The target was a SET domain-containing protein from Pseudomonadota.

Target sequence: MTIQSPSVYIKDTGTTKGRGAYASRPHAKGETVEACPVVLFTGSYTSIPEEVRKLLFNWGVLAHTTSGHCLALGYGSMYNHENPANMRYEADVELRLLRFVAIRDIAADEELTVNYNAVGGGHVSERDTWFTGQGVEPYAAESDA

Starting minibinder: HMSREERFSMELMSLLERFKSARERFLENAPTASPEEYREMMEELEDIAEEILDLIEEYRRNR

The predicted pose of the binder on its target:
Amino acid sequence: MTIQSPSVYIKDTGTTKGRGAYASRPHAKGETVEACPVVLFTGSYTSIPEEVRKLLFNWGVLAHTTSGHCLALGYGSMYNHENPANMRYEADVELRLLRFVAIRDIAADEELTVNYNAVGGGHVSERDTWFTGQGVEPYAAESDA
Amino acid sequence: HMSREERFSMELMSLLERFKSARERFLENAPTASPEEYREMMEELEDIAEEILDLIEEYRRNR
């Protein structure tokens, strides 16, 4: 439960993605890589200025509530998109955290990624709408094979 | 003289720049931070993010 520096470091990917977050040690499948404190934005999504909206996660969907978005502190905004990814993310409502969890074994110095086109980040998706449409849609089941 | 909208936009951009600067310091220093240093940096980020939230809510109510 202690919030402390995760085993994560920032490095230029050498690609058009710019910088990425990398594991500084191995992480086992199921291990929490980072637990990020969140700041909750409870107003309507469209009332949030675009410069802020692009930093947010859909807290309502993750926490199974009617609405809400969150800004994840720490490294939470630094994880690049990948499909398939090596992490998923989940809300801890009681502690107000966004947890990033390894969905497979991750080697030291491997880039840490999530799939922003899938709710909770850990599923394969057919569409890569996060980078093209700039909206987040629920993951389509057809790629769940 | 500035409109309420122009003032909001300026204040928001100022807070976002503060947030980005604090985040860069966080990214640079977190790997070697003591637990106390880490907590202080997280508190700074949280404080600025809450200022951003407060500004947005104030503007929405008082347009």

All structures and effects on binding were computed predictions rather than measurements.

## Variant 1

Binder Phe19 went to Val, Phe26 to Arg and Tyr38 to Arg. On the target, their rings had touched Leu71 and Leu73, Gly74 and Tyr75, and Ile3 through Pro6, respectively. In prediction, this looked like a large step backward. No reliable pose emerged, possibly because so much aromatic packing was removed.

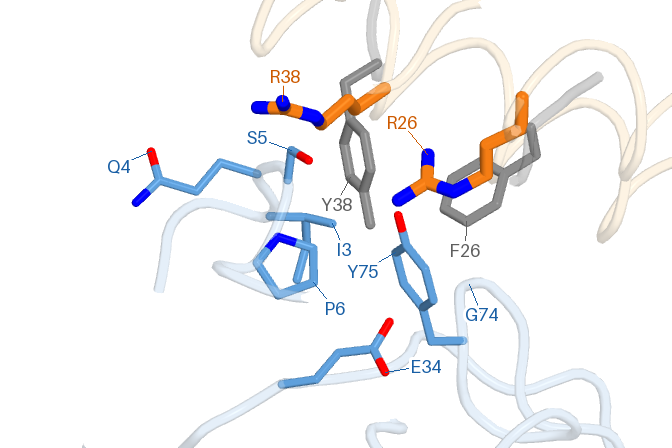
Tyr38 to Arg and Phe26 to Arg (old gray, new orange), overlaid on the earlier pose near target Ile3 through Pro6, Gly74 and Tyr75 (blue). Only one of the repeated predictions is pictured each time, with dashes for its possible hydrogen bonds; the discussion ignores those that don't recur across predictions.

## Variant 2

Binder Phe19 went to Met, Tyr38 to Ser and Arg60 to Gln, replacing two of the same rings and an arginine that grazed target Ser47. This form was predicted to grip far less tightly. Ser38 and Gln60 hydrogen-bonded to target Ser5 and Ser44, but Met19 made little contact and the binder shifted. The new bonds apparently could not replace ring packing.

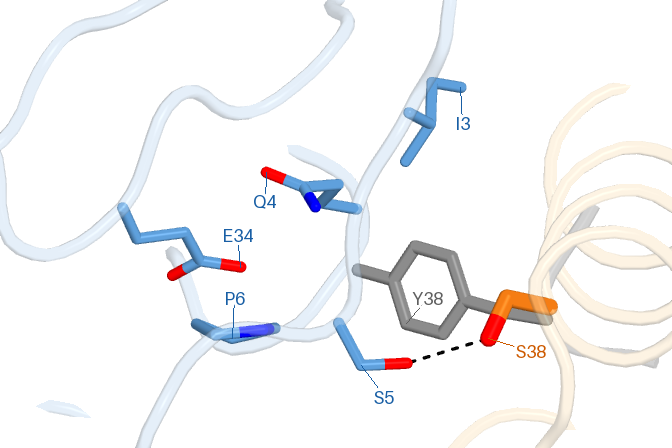
Tyr38 to Ser, near target Ile3 through Pro6.

## Variant 3

In the binder's second helix, Met42 went to Glu, Leu45 to Phe and Ile52 to Glu. Met42 had rested on target Pro37, Leu73 and Gly74; the others made marginal contact. The modelled binder was far looser than the start. It lacked a dependable pose, perhaps because Glu42 brought charge to a nonpolar patch.

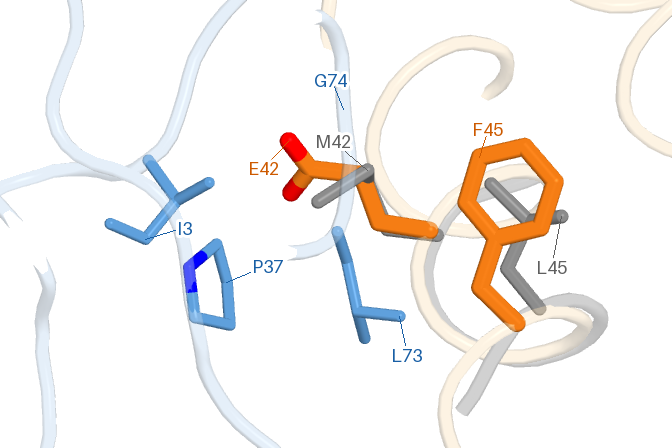
Met42 to Glu and Leu45 to Phe, overlaid on the earlier pose near target Pro37, Leu73 and Gly74.

## Variant 4

Binder Tyr38, lying along target Ile3 through Pro6, went to Gln, and Arg60, beside target Ser47, to Ala. Predicted outcome: likely much looser than the start. Gln38 touched only target Ser5, suggesting that this loop needed the broader ring.

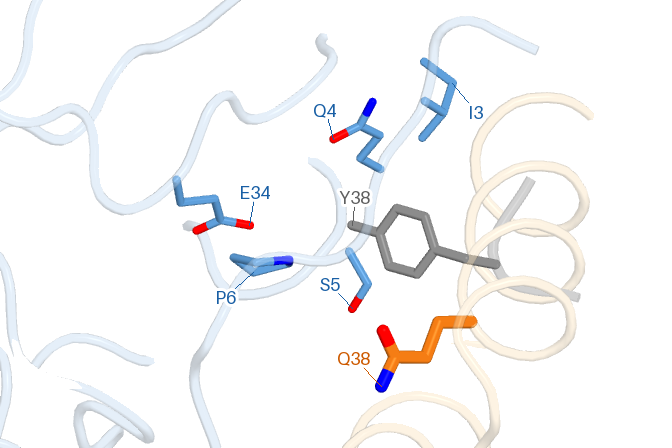
Tyr38 to Gln, near target Ile3 through Pro6.

## Variant 5

Binder Leu45, which skimmed target Leu73 and Gly74, went to Tyr, and Ala49, against target Val39, to Trp. The pair appeared to impair predicted binding. Tyr45 met target Leu73, and Trp49 reached target Val39, Val52, Leu55, Leu56 and Leu71. However, binder Phe19, Ala30 and Met42 lost contacts, so the bulk may have disturbed the fit.

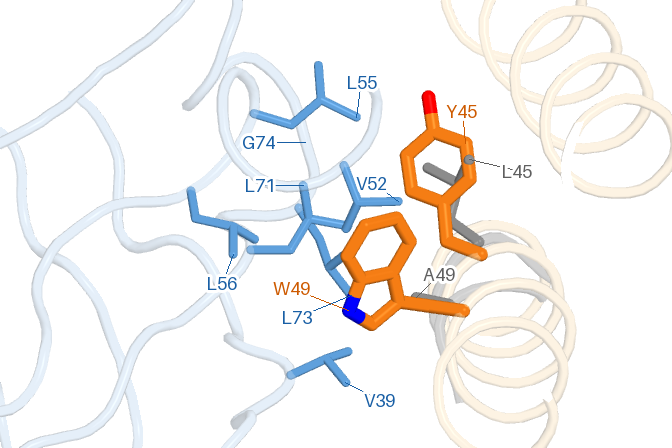
Ala49 to Trp and Leu45 to Tyr, near target Val39, Val52, Leu71 and Leu73.

## Variant 6

Binder Leu16 went to Arg, Leu27 to Met and Ala49 to Arg. The first had touched target Glu51, the second Ile10, Tyr75 and Met78, and the third Val39. The prediction looked like a major setback. No convincing pose formed; Arg49 plausibly suited its hydrophobic surroundings poorly.

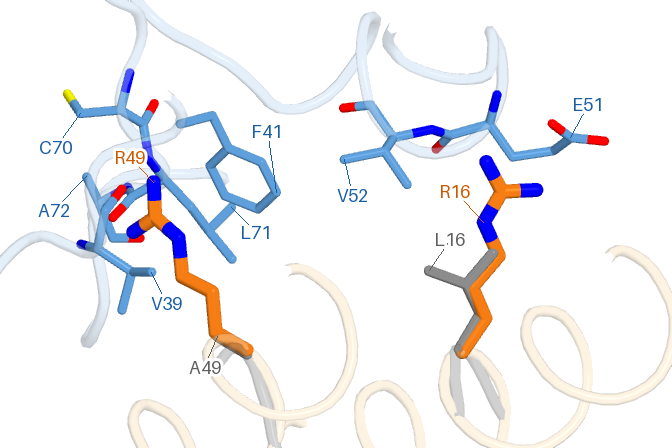
Leu16 to Arg and Ala49 to Arg, overlaid on the earlier pose near target Val39, Glu51 and Leu71.

## Variant 7

Binder Pro31 went to Ile, Tyr38 to His and Ala49 to Val. The proline had brushed target Ser5, Val8 and Tyr75, while the others met the target's N-terminal loop and Val39. The computed grip was far weaker. The pose was uncertain, and losing Tyr38 was one possible cause.

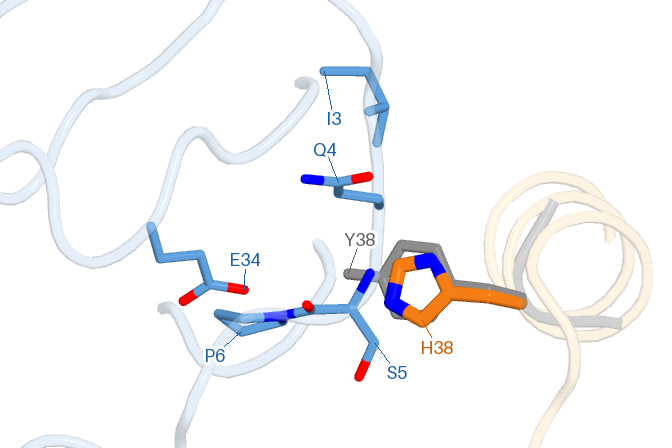
Tyr38 to His, overlaid on the earlier pose near target Ile3 through Pro6.

## Variant 8

Binder Ala30, against target Ser5 and Tyr75, went to Leu, and Ile56, against target Phe41, Pro49 and Val52, to Pro. The result was a far looser binder in prediction. Leu30 added target Gly74, but Pro56 lost the isoleucine's packing and probably distorted the second helix.

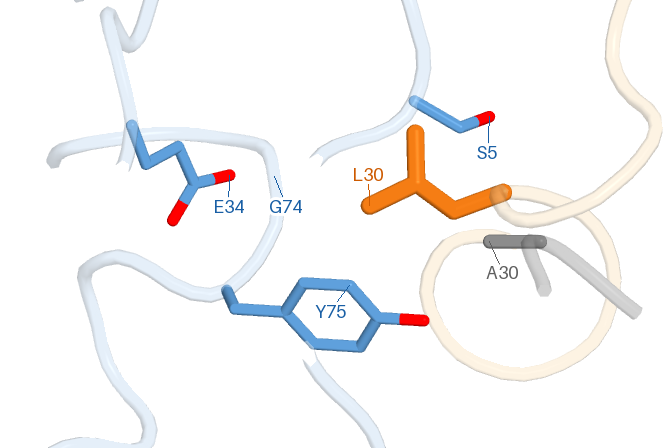
Ala30 to Leu, near target Ser5, Gly74 and Tyr75.

## Variant 9

Binder Leu45, lightly touching target Leu73 and Gly74, went to Tyr, and Arg60, grazing target Ser47, to Leu. Computed outcome: likely far looser than the start. The new side chains settled against target Leu73 and Ser47, so the contacts did not explain the decline.

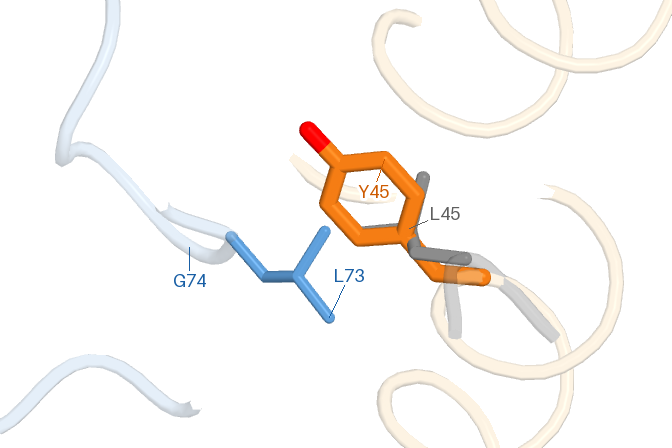
Leu45 to Tyr, near target Leu73 and Gly74.

## Variant 10

Binder Pro31 went to Ser, Pro35 to Gln and Arg60 to Glu. Pro31 had skimmed target Ser5, Val8 and Tyr75, Arg60 had grazed target Ser47, and Pro35 had no lasting partner. The substitutions appeared to improve predicted binding, and all were carried forward.

Ser31 touched target Tyr9 and made a backbone hydrogen bond with target Tyr75. Gln35 and Glu60 hydrogen-bonded to target Ser5 and Ser47, while binder Phe19 traded target Leu73 for Val52 and Leu55. Polar partners at the interface's edges probably helped, though no substitution was isolated.

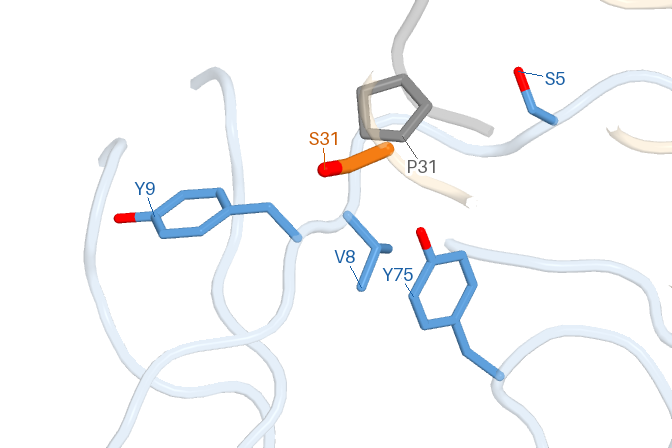
Pro31 to Ser, near target Ser5, Val8, Tyr9 and Tyr75.

## Variant 11

Binder Arg39, hydrogen-bonded to the backbone of target Ile3, went to Phe, and Glu46, against target Leu73, to Tyr. The prediction looked like a step back from variant 10. Tyr46 added target Val39, but Phe39 disengaged, and its inability to supply that hydrogen bond may have mattered more.

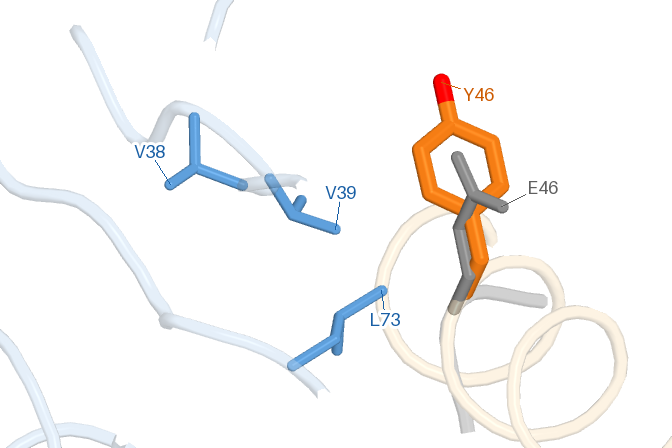
Glu46 to Tyr, near target Val38, Val39 and Leu73.

## Variant 12

Binder Glu24 went to His, Tyr38 to Phe and Ala49 to His. On the target, the glutamate had formed a salt bridge with Arg19, the tyrosine had covered the N-terminal loop and Tyr75, and the alanine had touched Val39. This form was predicted to hold far less tightly. With no trustworthy pose, the lost bridge, missing hydroxyl and polar His49 all remained suspects.

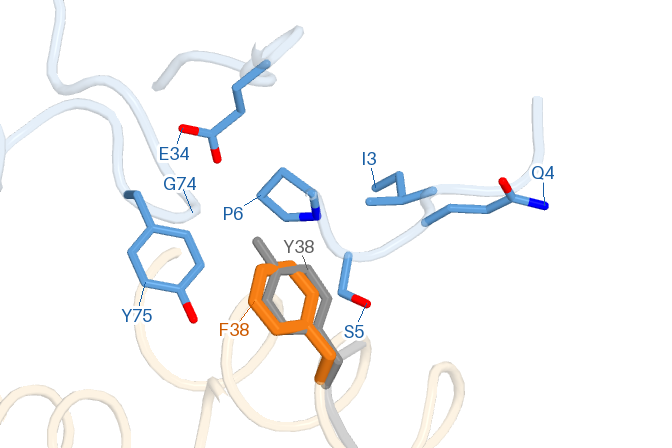
Tyr38 to Phe, overlaid on the earlier pose near target Ile3 through Pro6 and Tyr75.

## Variant 13

Binder Leu16 went to Trp, Gln35 to Leu and Ala49 to Leu. They had contacted target Pro49 and Glu51, Ser5, and Val39, respectively. The modelled binder was about as tight as the best design so far, which was retained. Trp16 spread over target Phe41, Ile48, Pro49 and Val52, and Leu49 added target Leu71. Losing the hydrogen bonding to target Ser5 may have offset these gains.

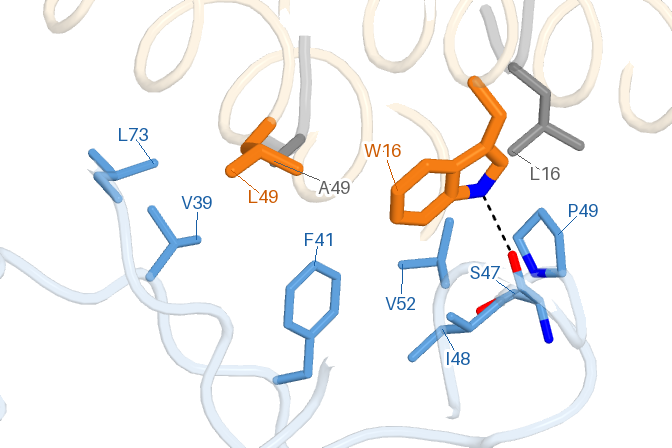
Leu16 to Trp and Ala49 to Leu, near target Val39, Phe41, Pro49 and Val52.

## Variant 14

Binder Phe26 went to Tyr, Ala49 to Arg and Glu60 to Arg. The ring had covered target Gly74, Tyr75 and Met78, while the others met target Val39 and Ser47. Predicted outcome: likely far looser than the best design so far. No reliable placement emerged, again consistent with charge being unwelcome at binder position 49.

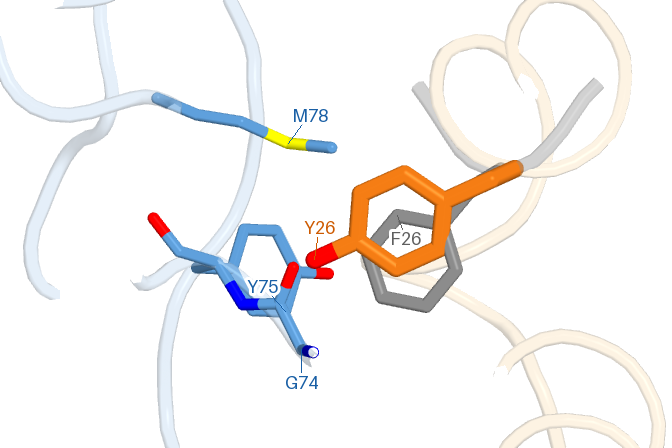
Phe26 to Tyr, overlaid on the earlier pose near target Gly74, Tyr75 and Met78.

## Variant 15

Binder Leu16, against target Pro49 and Glu51, went to Val, and Phe19, against target Val52, Leu55 and Leu71, to Leu. The pair appeared to leave predicted binding about unchanged and was not kept. Val16 retained its partners while Leu19 made only slight contact, suggesting tolerance for smaller hydrophobic residues here.

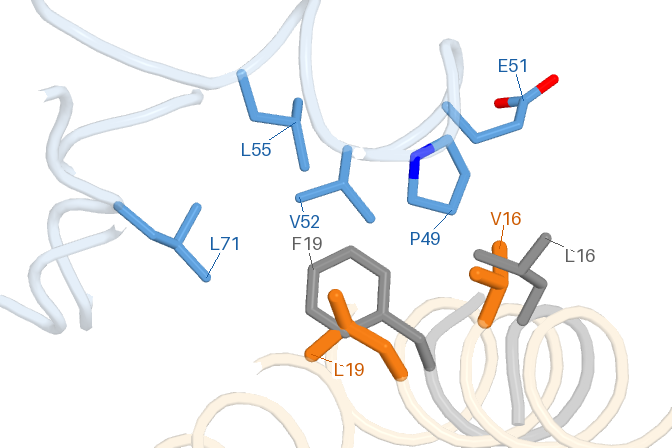
Leu16 to Val and Phe19 to Leu, near target Pro49, Glu51, Val52 and Leu71.

## Variant 16

Binder Arg23 went to Leu and Leu53 to Met. Arg23 had lain against target Leu55 and Met78 and hydrogen-bonded to target Ser77; Leu53 had touched target Phe41. In prediction, this looked like a step backward. Met53 kept its partner, but Leu23 lost contact, making the arginine's reach and hydrogen bonding the likelier loss.

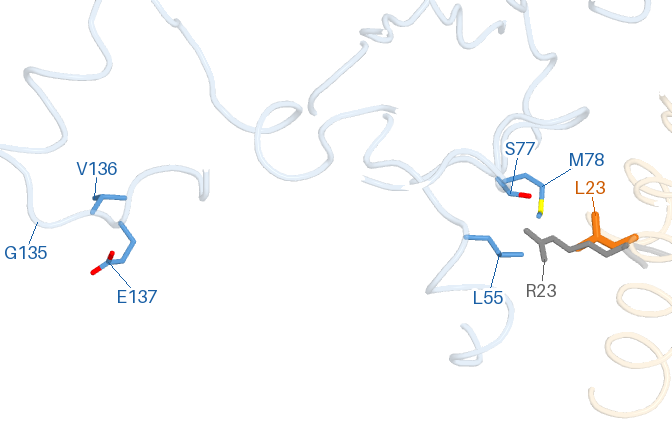
Arg23 to Leu, near target Leu55, Ser77 and Met78.

## Variant 17

Binder Phe26 went to Asn, Ser31 to Val and Ala49 to Leu. The first had touched target Gly74, Tyr75 and Met78, the second Tyr9 and Tyr75, and the third Val39. The computed grip weakened. Asn26 disengaged and Val31 lost the backbone hydrogen bond, apparently outweighing Leu49's added packing on target Val52 and Leu71.

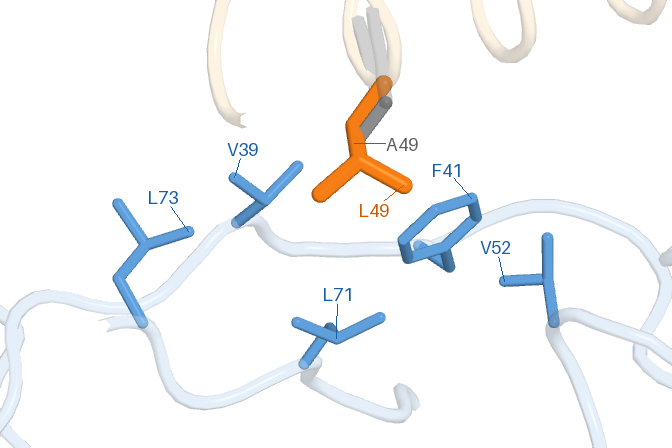
Ala49 to Leu, near target Val39, Val52 and Leu71.

## Variant 18

Binder Met42, against target Ile3, Pro37, Leu73 and Gly74, went to Val, and Leu53, against target Phe41, to Phe. The resulting binder was predicted to be tighter than the best design so far, and both substitutions were kept.

Val42 retained only target Ile3 and Leu73, whereas Phe53 spanned target Val39, Leu40, Phe41, Val52 and Leu71. The ring may have filled this hydrophobic patch better, although the two effects were not separated.

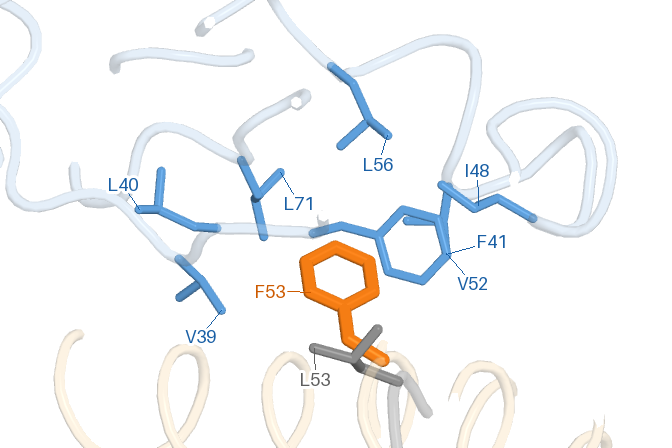
Leu53 to Phe, near target Val39, Leu40, Phe41, Val52 and Leu71.

## Variant 19

Binder Phe19, against target Val52, Leu55 and Leu71, went to Leu, and Lys20, grazing target Glu51, to Phe. Predicted outcome: likely on par with variant 18, so neither was kept. Leu19 largely withdrew while Phe20 covered target Glu51, Val52 and Leu55, perhaps an even exchange.

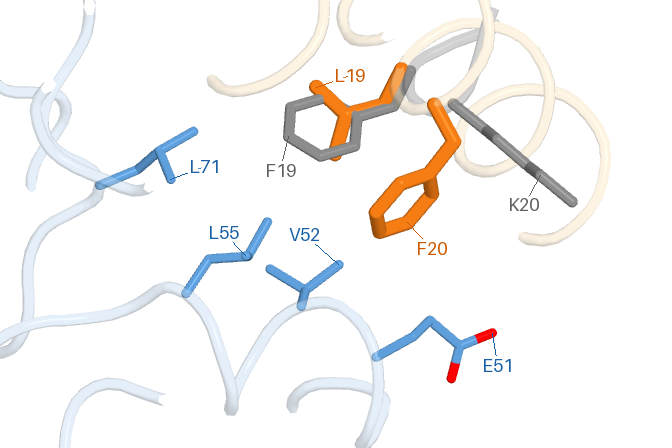
Phe19 to Leu and Lys20 to Phe, near target Glu51, Val52, Leu55 and Leu71.

## What the predictions favored

Variant 18 was the best design overall, carrying Pro31 to Ser, Pro35 to Gln, Met42 to Val, Leu53 to Phe and Arg60 to Glu.

Final sequence: HMSREERFSMELMSLLERFKSARERFLENASTASQEEYREMVEELEDIAEEIFDLIEEYERNR

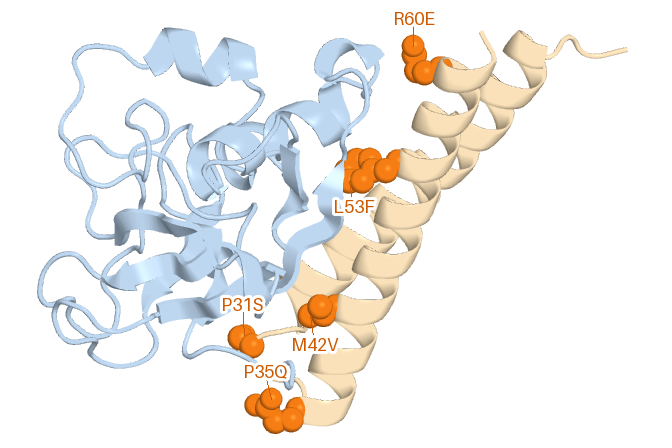
The final complex, with the target pale blue, the binder pale orange and the changed side chains as orange spheres.

The predictions favored a hydrophobic center, with binder Phe53 and Ile56 around target Phe41, plus binder Phe26 against target Gly74, Tyr75 and Met78 and binder Tyr38 along the target's N-terminal loop. Every variant replacing Phe26 or Tyr38 fared worse, though always alongside other substitutions. Polar side chains completed the favored interface: binder Arg23, Glu24, Gln35 and Glu60 paired with target Ser77, Arg19, Ser5 and Ser47, respectively.

Binder positions 16 and 19 tolerated some hydrophobic alternatives, and position 49 accepted leucine in one combination. The predictions disfavored variants with charge at binder position 42 or 49, aromatic bulk at 45 or 49, or proline at 56. Added contacts alone did not ensure better predicted binding.